A histidine on a loop of the target, a LysM domain-containing protein from Bacillaceae, sits among several CDR2 side chains of the starting nanobody. Every structure and every conclusion about binding here is computed, not measured.

Target sequence: MVVIVVEQSKHVLRAYKIKRGDTVCSIAREFNISIISILKVNQHKNPKQLTIGDTLAVPMEELA

Starting binder: QLQLVESGGGLVQAGGSMRLSCAASGTSKIFAMGWHRQAPGKQRELVARIDDEDTYYDDSVKGRFTISRDNTKNTVYLQMNSLKVEDTAVYYCAATVWDPDDPLILRLYWGQGTQVTVSS

Computed backbone of the complex, before any changes:
């Protein structure tokens, strides 16, 4: 069965470009959000090996 | 404007297989796509997610579920094998896309969900 679904955006995230020396911890501190909130929207990435120049999705506010 | 078209779902016996599809229509560039599920009385949880280079699977589905992407159609598939009663849930497609006007913004879209029921 094919279901056609139209949905509006529910969340806006920052497209943060990873720089040399960044960690998930330092980025979380910069934007005053928890590491967990960042991890929830980037679960496909290895948080211990961020690639310089890649984009990390960073929530605009703390996720519940 | 982005539209998510979910297909698949339904009733299947334990040990069986099912394939879900989610197509993103529109001109937006896809950052990542994936599947979440929500069982009755539980919180919605990430099942699998894929971008250009990486995949992620929840530990409860590793080895049984496979996410794949057809870049020419902006479509992701979730192949679910060796299904268990515990896999019963509403499965939601999720897509994170680049904002067409602001390169510093990503937007998260959700599908309406499709019921998957695994009977013993």
């Amino acid at each position: 069965m094919v279901v056609i679904v139209v949905e509006q955006s529910k969340h806006v995230l920052r497209a943060y470009k990873i720089k040399r020396g960044d960690t998930v911890c330092s980025i979380a501190r910069e934007f005053n959000i928890s590491i967990i909130s960042i991890l929830k929207v980037n679960q496909h990435k290895n948080p211990k090996q961020l690639t310089i120049g890649d984009t990390l999705a960073v929530p605009m506010e703390e996720l519940a | 404007q982005l539209q998510l078209v979910e297909s698949g779902g339904g009733l299947v016996q334990a040990g069986g297989s099912m394939r879900l599809s989610c197509a993103a229509s529109g001109t937006s560039k896809i950052f990542a796509m994936g599947w979440h599920r929500q069982a009755p009385g539980k919180q919605r949880e990430l099942v699998a997610r894929i971008d250009d280079e990486d995949t992620y699977y929840d530990d409860s589905v590793k080895g049984r579920f496979t996410i794949s992407r057809d870049n020419t159609k902006n479509t992701v598939y979730l192949q679910m094998n060796s299904l268990k009663v515990e896999d019963t849930a509403v499965y939601y497609c999720a897509a994170t896309v680049w904002d067409p006007d602001d390169p510093l913004i990503l937007r998260l879209y959700w599908g309406q969900g499709t019921q998957v029921t695994v009977s013993s």

That histidine, His44, hydrogen-bonds to binder Arg49 and Asp51. In CDR3, binder Leu104, Leu106 and Leu108 pair backbone to backbone with a target strand at Ala15, Leu13 and His11. Each round edits the baseline, the best design so far, and only improvements carry forward.

Round 1 puts valine in place of Trp98, a CDR3 residue resting against target Ala15 and Thr55. With this replacement, the target is predicted to find the binder a looser partner. No reliable bound structure emerges, but valine may be too short to cover the surface that the indole ring reaches.

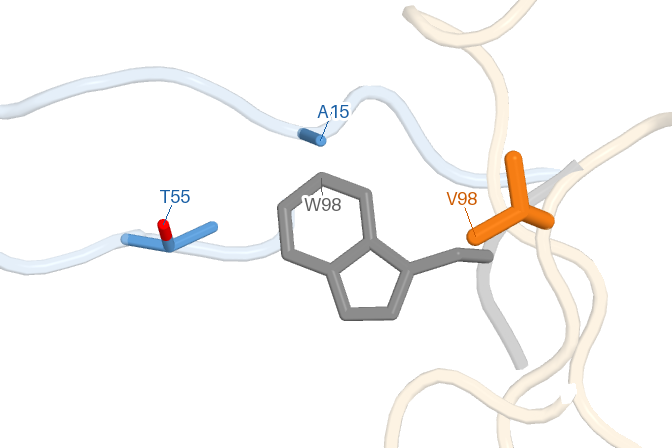
Valine (orange) in place of binder Trp98 (gray), with target Ala15 and Thr55 (blue). In every panel, a dashed line is a polar contact in that particular model; some don't hold up in repeat predictions, and the text doesn't count them.

Round 2 logs serine in place of the same Trp98, over target Ala15 and Thr55. Predicted affinity worsens. The binder again cannot be placed with confidence, and a small polar group is plausibly a poor substitute for a broad ring.

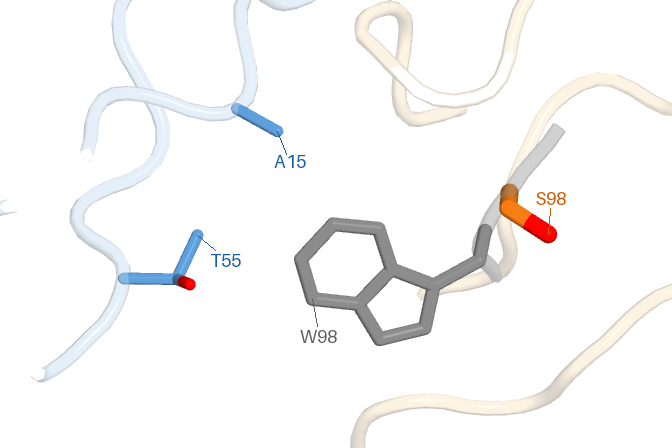
Serine in place of binder Trp98, with target Ala15 and Thr55.

Round 3 tries isoleucine in place of Leu104, whose backbone hydrogen-bonds to target Ala15. Against the target, this makes for a worse predicted binder. The bound arrangement is uncertain. Isoleucine branches right beside the backbone, which may hinder the shape CDR3 adopts here.

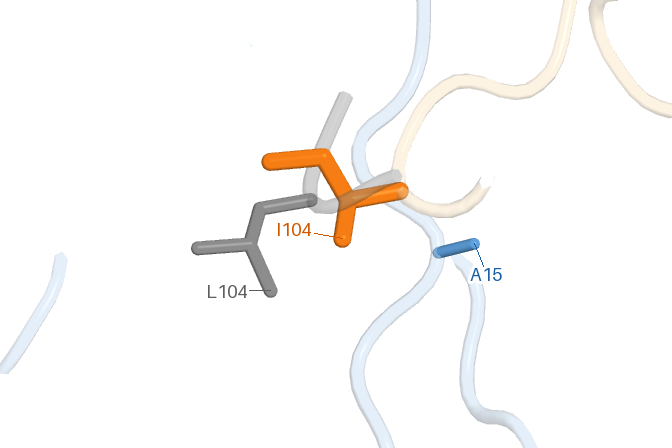
Isoleucine in place of binder Leu104, with target Ala15.

Round 4 sets glutamine in place of Pro103, a CDR3 residue that grazes target Ala15. The replacement is expected to leave the complex about as strong as before. Glutamine makes the same marginal contact, suggesting that proline's rigid ring is dispensable.

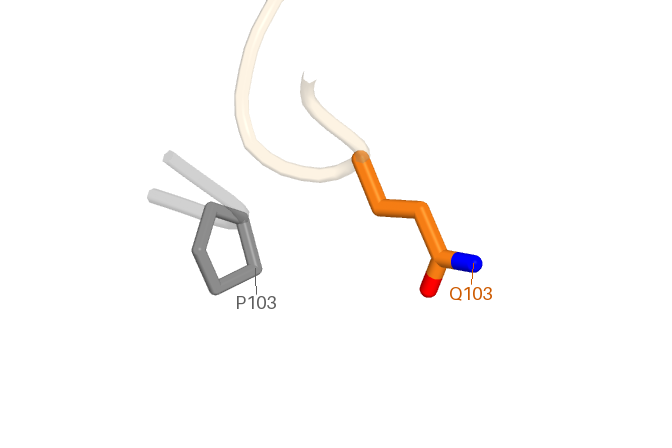
Glutamine in place of binder Pro103, with no target residue close enough to draw.

Round 5 puts tryptophan in place of Leu104, the backbone partner of target Ala15. The target is predicted to find this an essentially unchanged partner. The hydrogen bond persists, and the larger ring picks up no new packing.

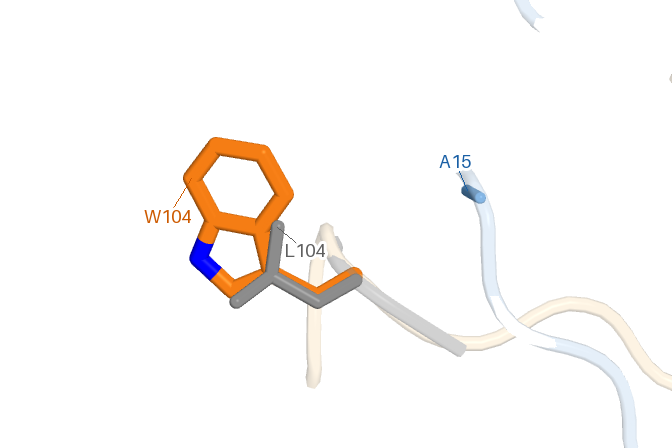
Tryptophan in place of binder Leu104, with target Ala15.

Round 6 logs phenylalanine in place of Leu104, again opposite target Ala15. Computed affinity is roughly maintained. So is the main-chain bond, which suggests that this position contributes mostly through its backbone.

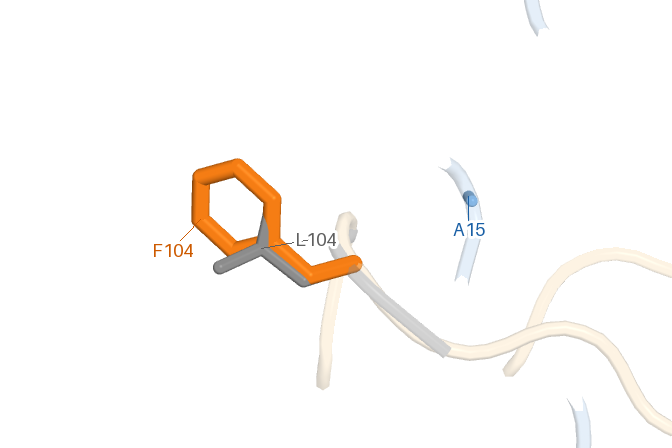
Phenylalanine in place of binder Leu104, with target Ala15.

Round 7 tries tyrosine in place of Arg107, a CDR3 residue that only brushes target His11 and Val12. This makes for a far better predicted binder, which becomes the baseline. Tyrosine lies against target Lys10 and Val12, where its ring probably suits the valine and lysine's hydrocarbon stem, and it removes a positive charge near that lysine.

Elsewhere, binder framework residue Leu46 gains a backbone hydrogen bond to target Gln43 and contact with His44, while binder Leu108 meets target Leu13. Binder Asp51 loses its hydrogen bond to His44, and binder Trp98 and Ile105 lose contact with target Thr55 and Val12, respectively.

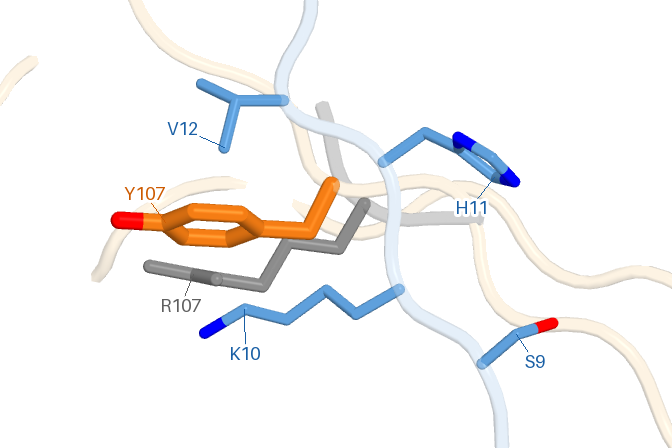
Tyrosine in place of binder Arg107, with target Ser9, Lys10, His11 and Val12.

Round 8 sets asparagine in place of Arg49, which both hydrogen-bonds to and leans on target His44. This is expected to weaken the complex greatly. Asparagine still touches the histidine, but the hydrogen bond is gone, as is the one from binder Leu46 to target Gln43. Added CDR3 packing on target Val12, Thr55 and Ala57 does not compensate. Asparagine probably lacks the reach to bond as arginine does.

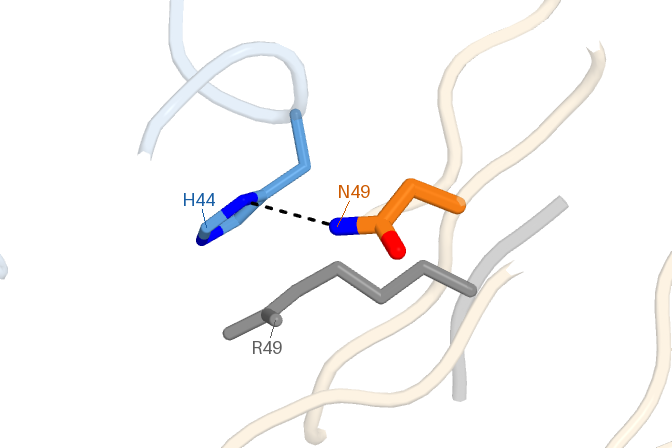
Asparagine in place of binder Arg49, with target His44.

Round 9 puts arginine in place of Leu108, which pairs with the backbone of target His11 and nestles against Leu13. The target is predicted to find this a looser partner. Both contacts survive, so they do not explain the decline. Holding a charge beside a nonpolar side chain may be the cost.

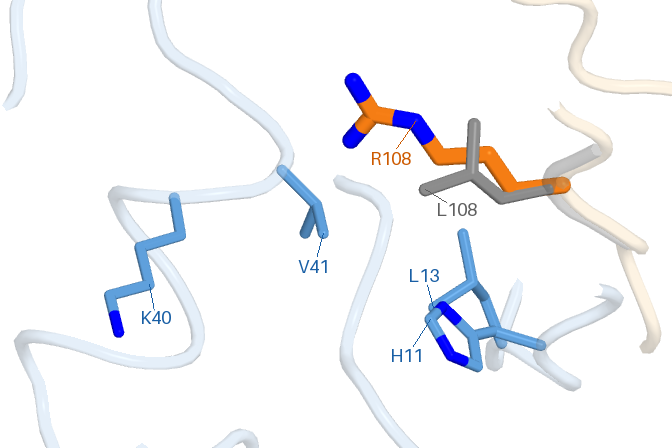
Arginine in place of binder Leu108, with target His11, Leu13, Lys40 and Val41.

Round 10 logs histidine in place of Leu108, at the same contacts with target His11 and Leu13. Predicted affinity worsens sharply. The backbone pairing holds, but the Leu13 packing disappears. Binder Leu46 also loses its bond to target Gln43, while binder Leu106 gains contact with target Ala57. Both replacements at this position suggest a preference for an aliphatic side chain over a polar one.

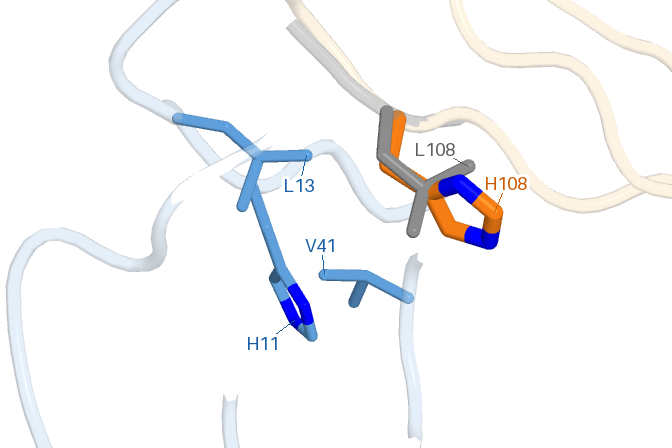
Histidine in place of binder Leu108, with target His11, Leu13 and Val41.

Round 11 tries phenylalanine in place of Tyr109, a CDR3 residue lying against target Lys10. This makes for a worse binder in the prediction. The ring still meets Lys10, leaving the loss unexplained by contacts, though the hydroxyl may suit the polar surroundings of the lysine tip.

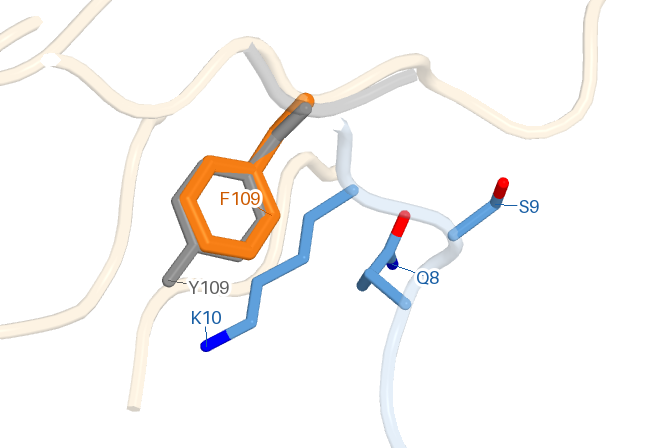
Phenylalanine in place of binder Tyr109, with target Gln8, Ser9 and Lys10.

Round 12 sets aspartate in place of Leu106, which bonds to the backbone of target Leu13 and covers Ala15. The complex is expected to be much weaker, and no trustworthy bound arrangement results. A carboxylate would probably have to shed water against a nonpolar patch in the middle of the paired strand.

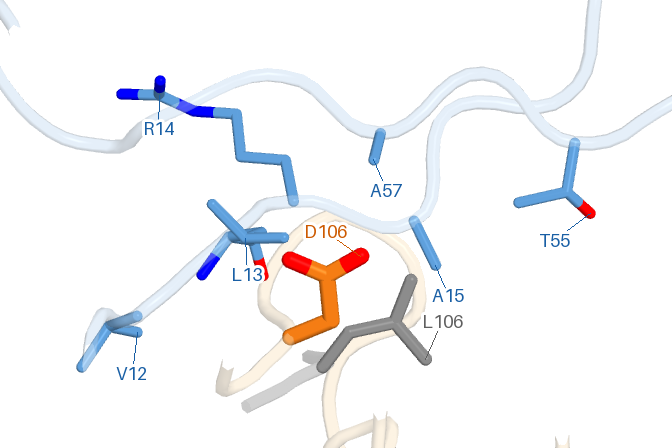
Aspartate in place of binder Leu106, overlaid on the baseline pose, with target Val12, Leu13, Arg14, Ala15, Thr55 and Ala57.

Round 13 puts lysine in place of Glu53, a CDR2 residue with no persistent target contact. The target is predicted to find this a tighter partner, and Lys53 joins Tyr107 in the baseline. The lysine only skims target Asp54. Because charges act at a distance, turning repulsion into attraction could help even without a firm salt bridge.

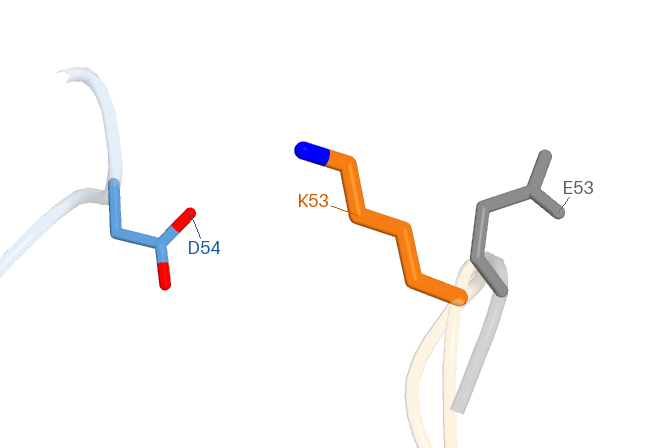
Lysine in place of binder Glu53, with target Asp54.

Round 14 logs isoleucine in place of both Trp98 and Leu104, which meet target Ala15 through packing and a backbone bond, respectively. Computed affinity falls steeply. Ile98 has no stable hold on the target, while Ile104 keeps the bond. The result agrees with earlier losses at both positions, but it cannot be assigned to either replacement alone.

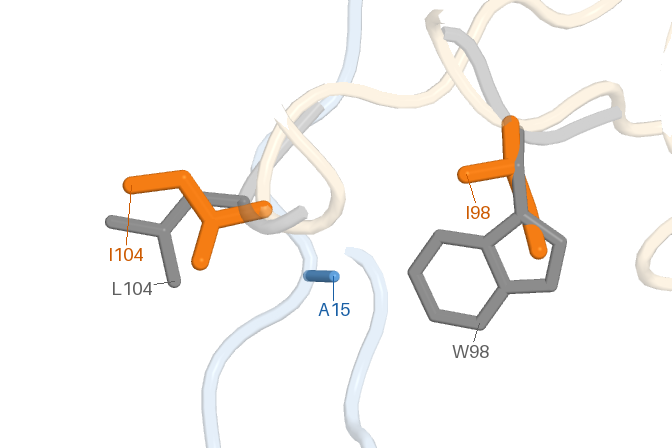
Isoleucine in place of binder Trp98 and Leu104, with target Ala15.

Round 15 combines threonine in place of Lys29, in CDR1, with glycine in place of the binder's own Asp54, in CDR2. Neither old residue consistently touches the target in the baseline. Together they make for a better predicted binder, and both replacements carry forward. The new residues also lack steady contacts, so the interface offers no explanation. An effect on loop shape is possible, but neither can be credited separately.

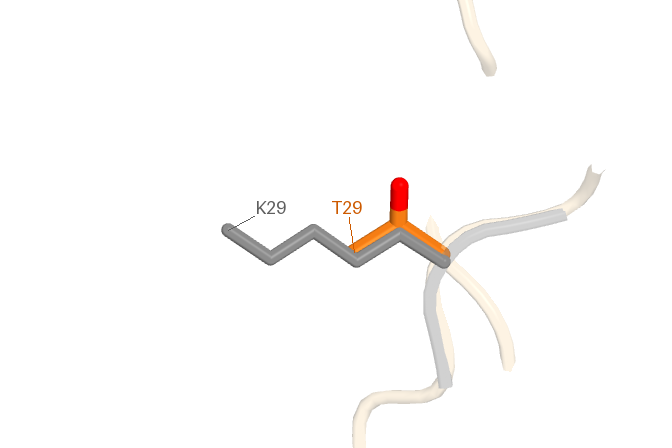
Threonine in place of binder Lys29, with no target residue close enough to draw.

Round 16 sets glutamate in place of Leu104, still paired with target Ala15. This is expected to leave the strength of the complex about unchanged, so leucine stays. The backbone bond remains, and the position appears to tolerate charge as well as bulk.

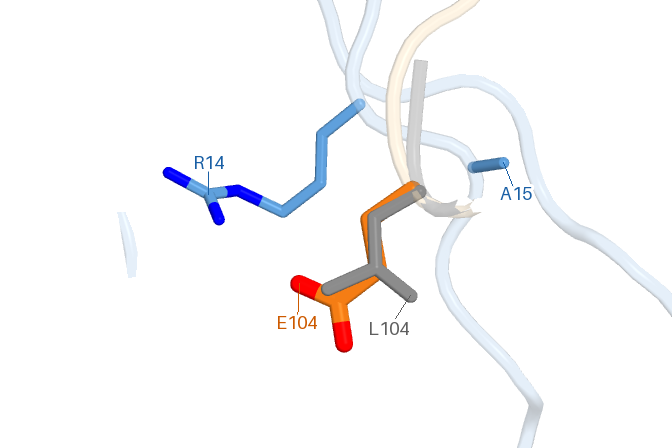
Glutamate in place of binder Leu104, with target Arg14 and Ala15.

The best design overall comes from round 15. It carries Thr29, Lys53, Gly54 and Tyr107, has a confidently modelled interface, and is predicted to bind far better than the start.

Final binder: QLQLVESGGGLVQAGGSMRLSCAASGTSTIFAMGWHRQAPGKQRELVARIDDKGTYYDDSVKGRFTISRDNTKNTVYLQMNSLKVEDTAVYYCAATVWDPDDPLILYLYWGQGTQVTVSS

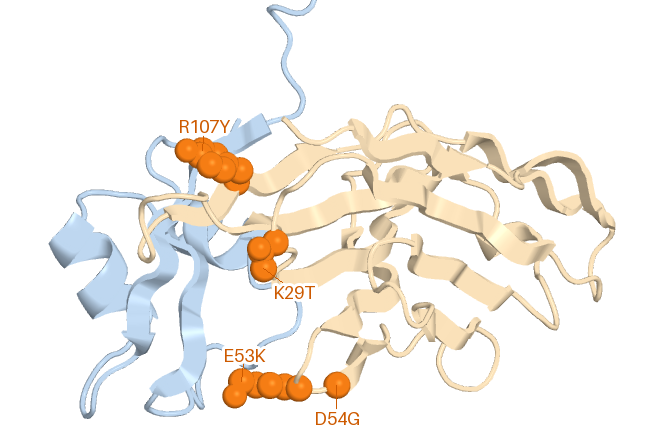
The whole final complex, with the target pale blue, the binder pale orange and the side chains that differ from the start as orange spheres.

For this target, the predictions favor a binder that pairs along the exposed strand, with binder positions 104, 106, 108 and 110 bonding to the backbone of target Ala15, Leu13, His11 and Ser9. They favor nonpolar leucines at 106 and 108, a broad tryptophan at 98 over target Ala15, and tyrosines at 107 and 109 against target Lys10, the former also reaching Val12. At target His44, they favor the long hydrogen-bond donor Arg49, accompanied in the model by binder Leu46 and Tyr56. Lysine at binder position 53, near target Asp54, is also preferred, as is the combination of Thr29 and Gly54.

Binder position 103 accepts glutamine, and 104 accepts aromatic or acidic side chains, without predicted gain. The predictions argue against smaller residues at 98, isoleucine at 104, charged or polar replacements at 106 and 108, shortening Arg49 to asparagine, and removing the hydroxyl of Tyr109.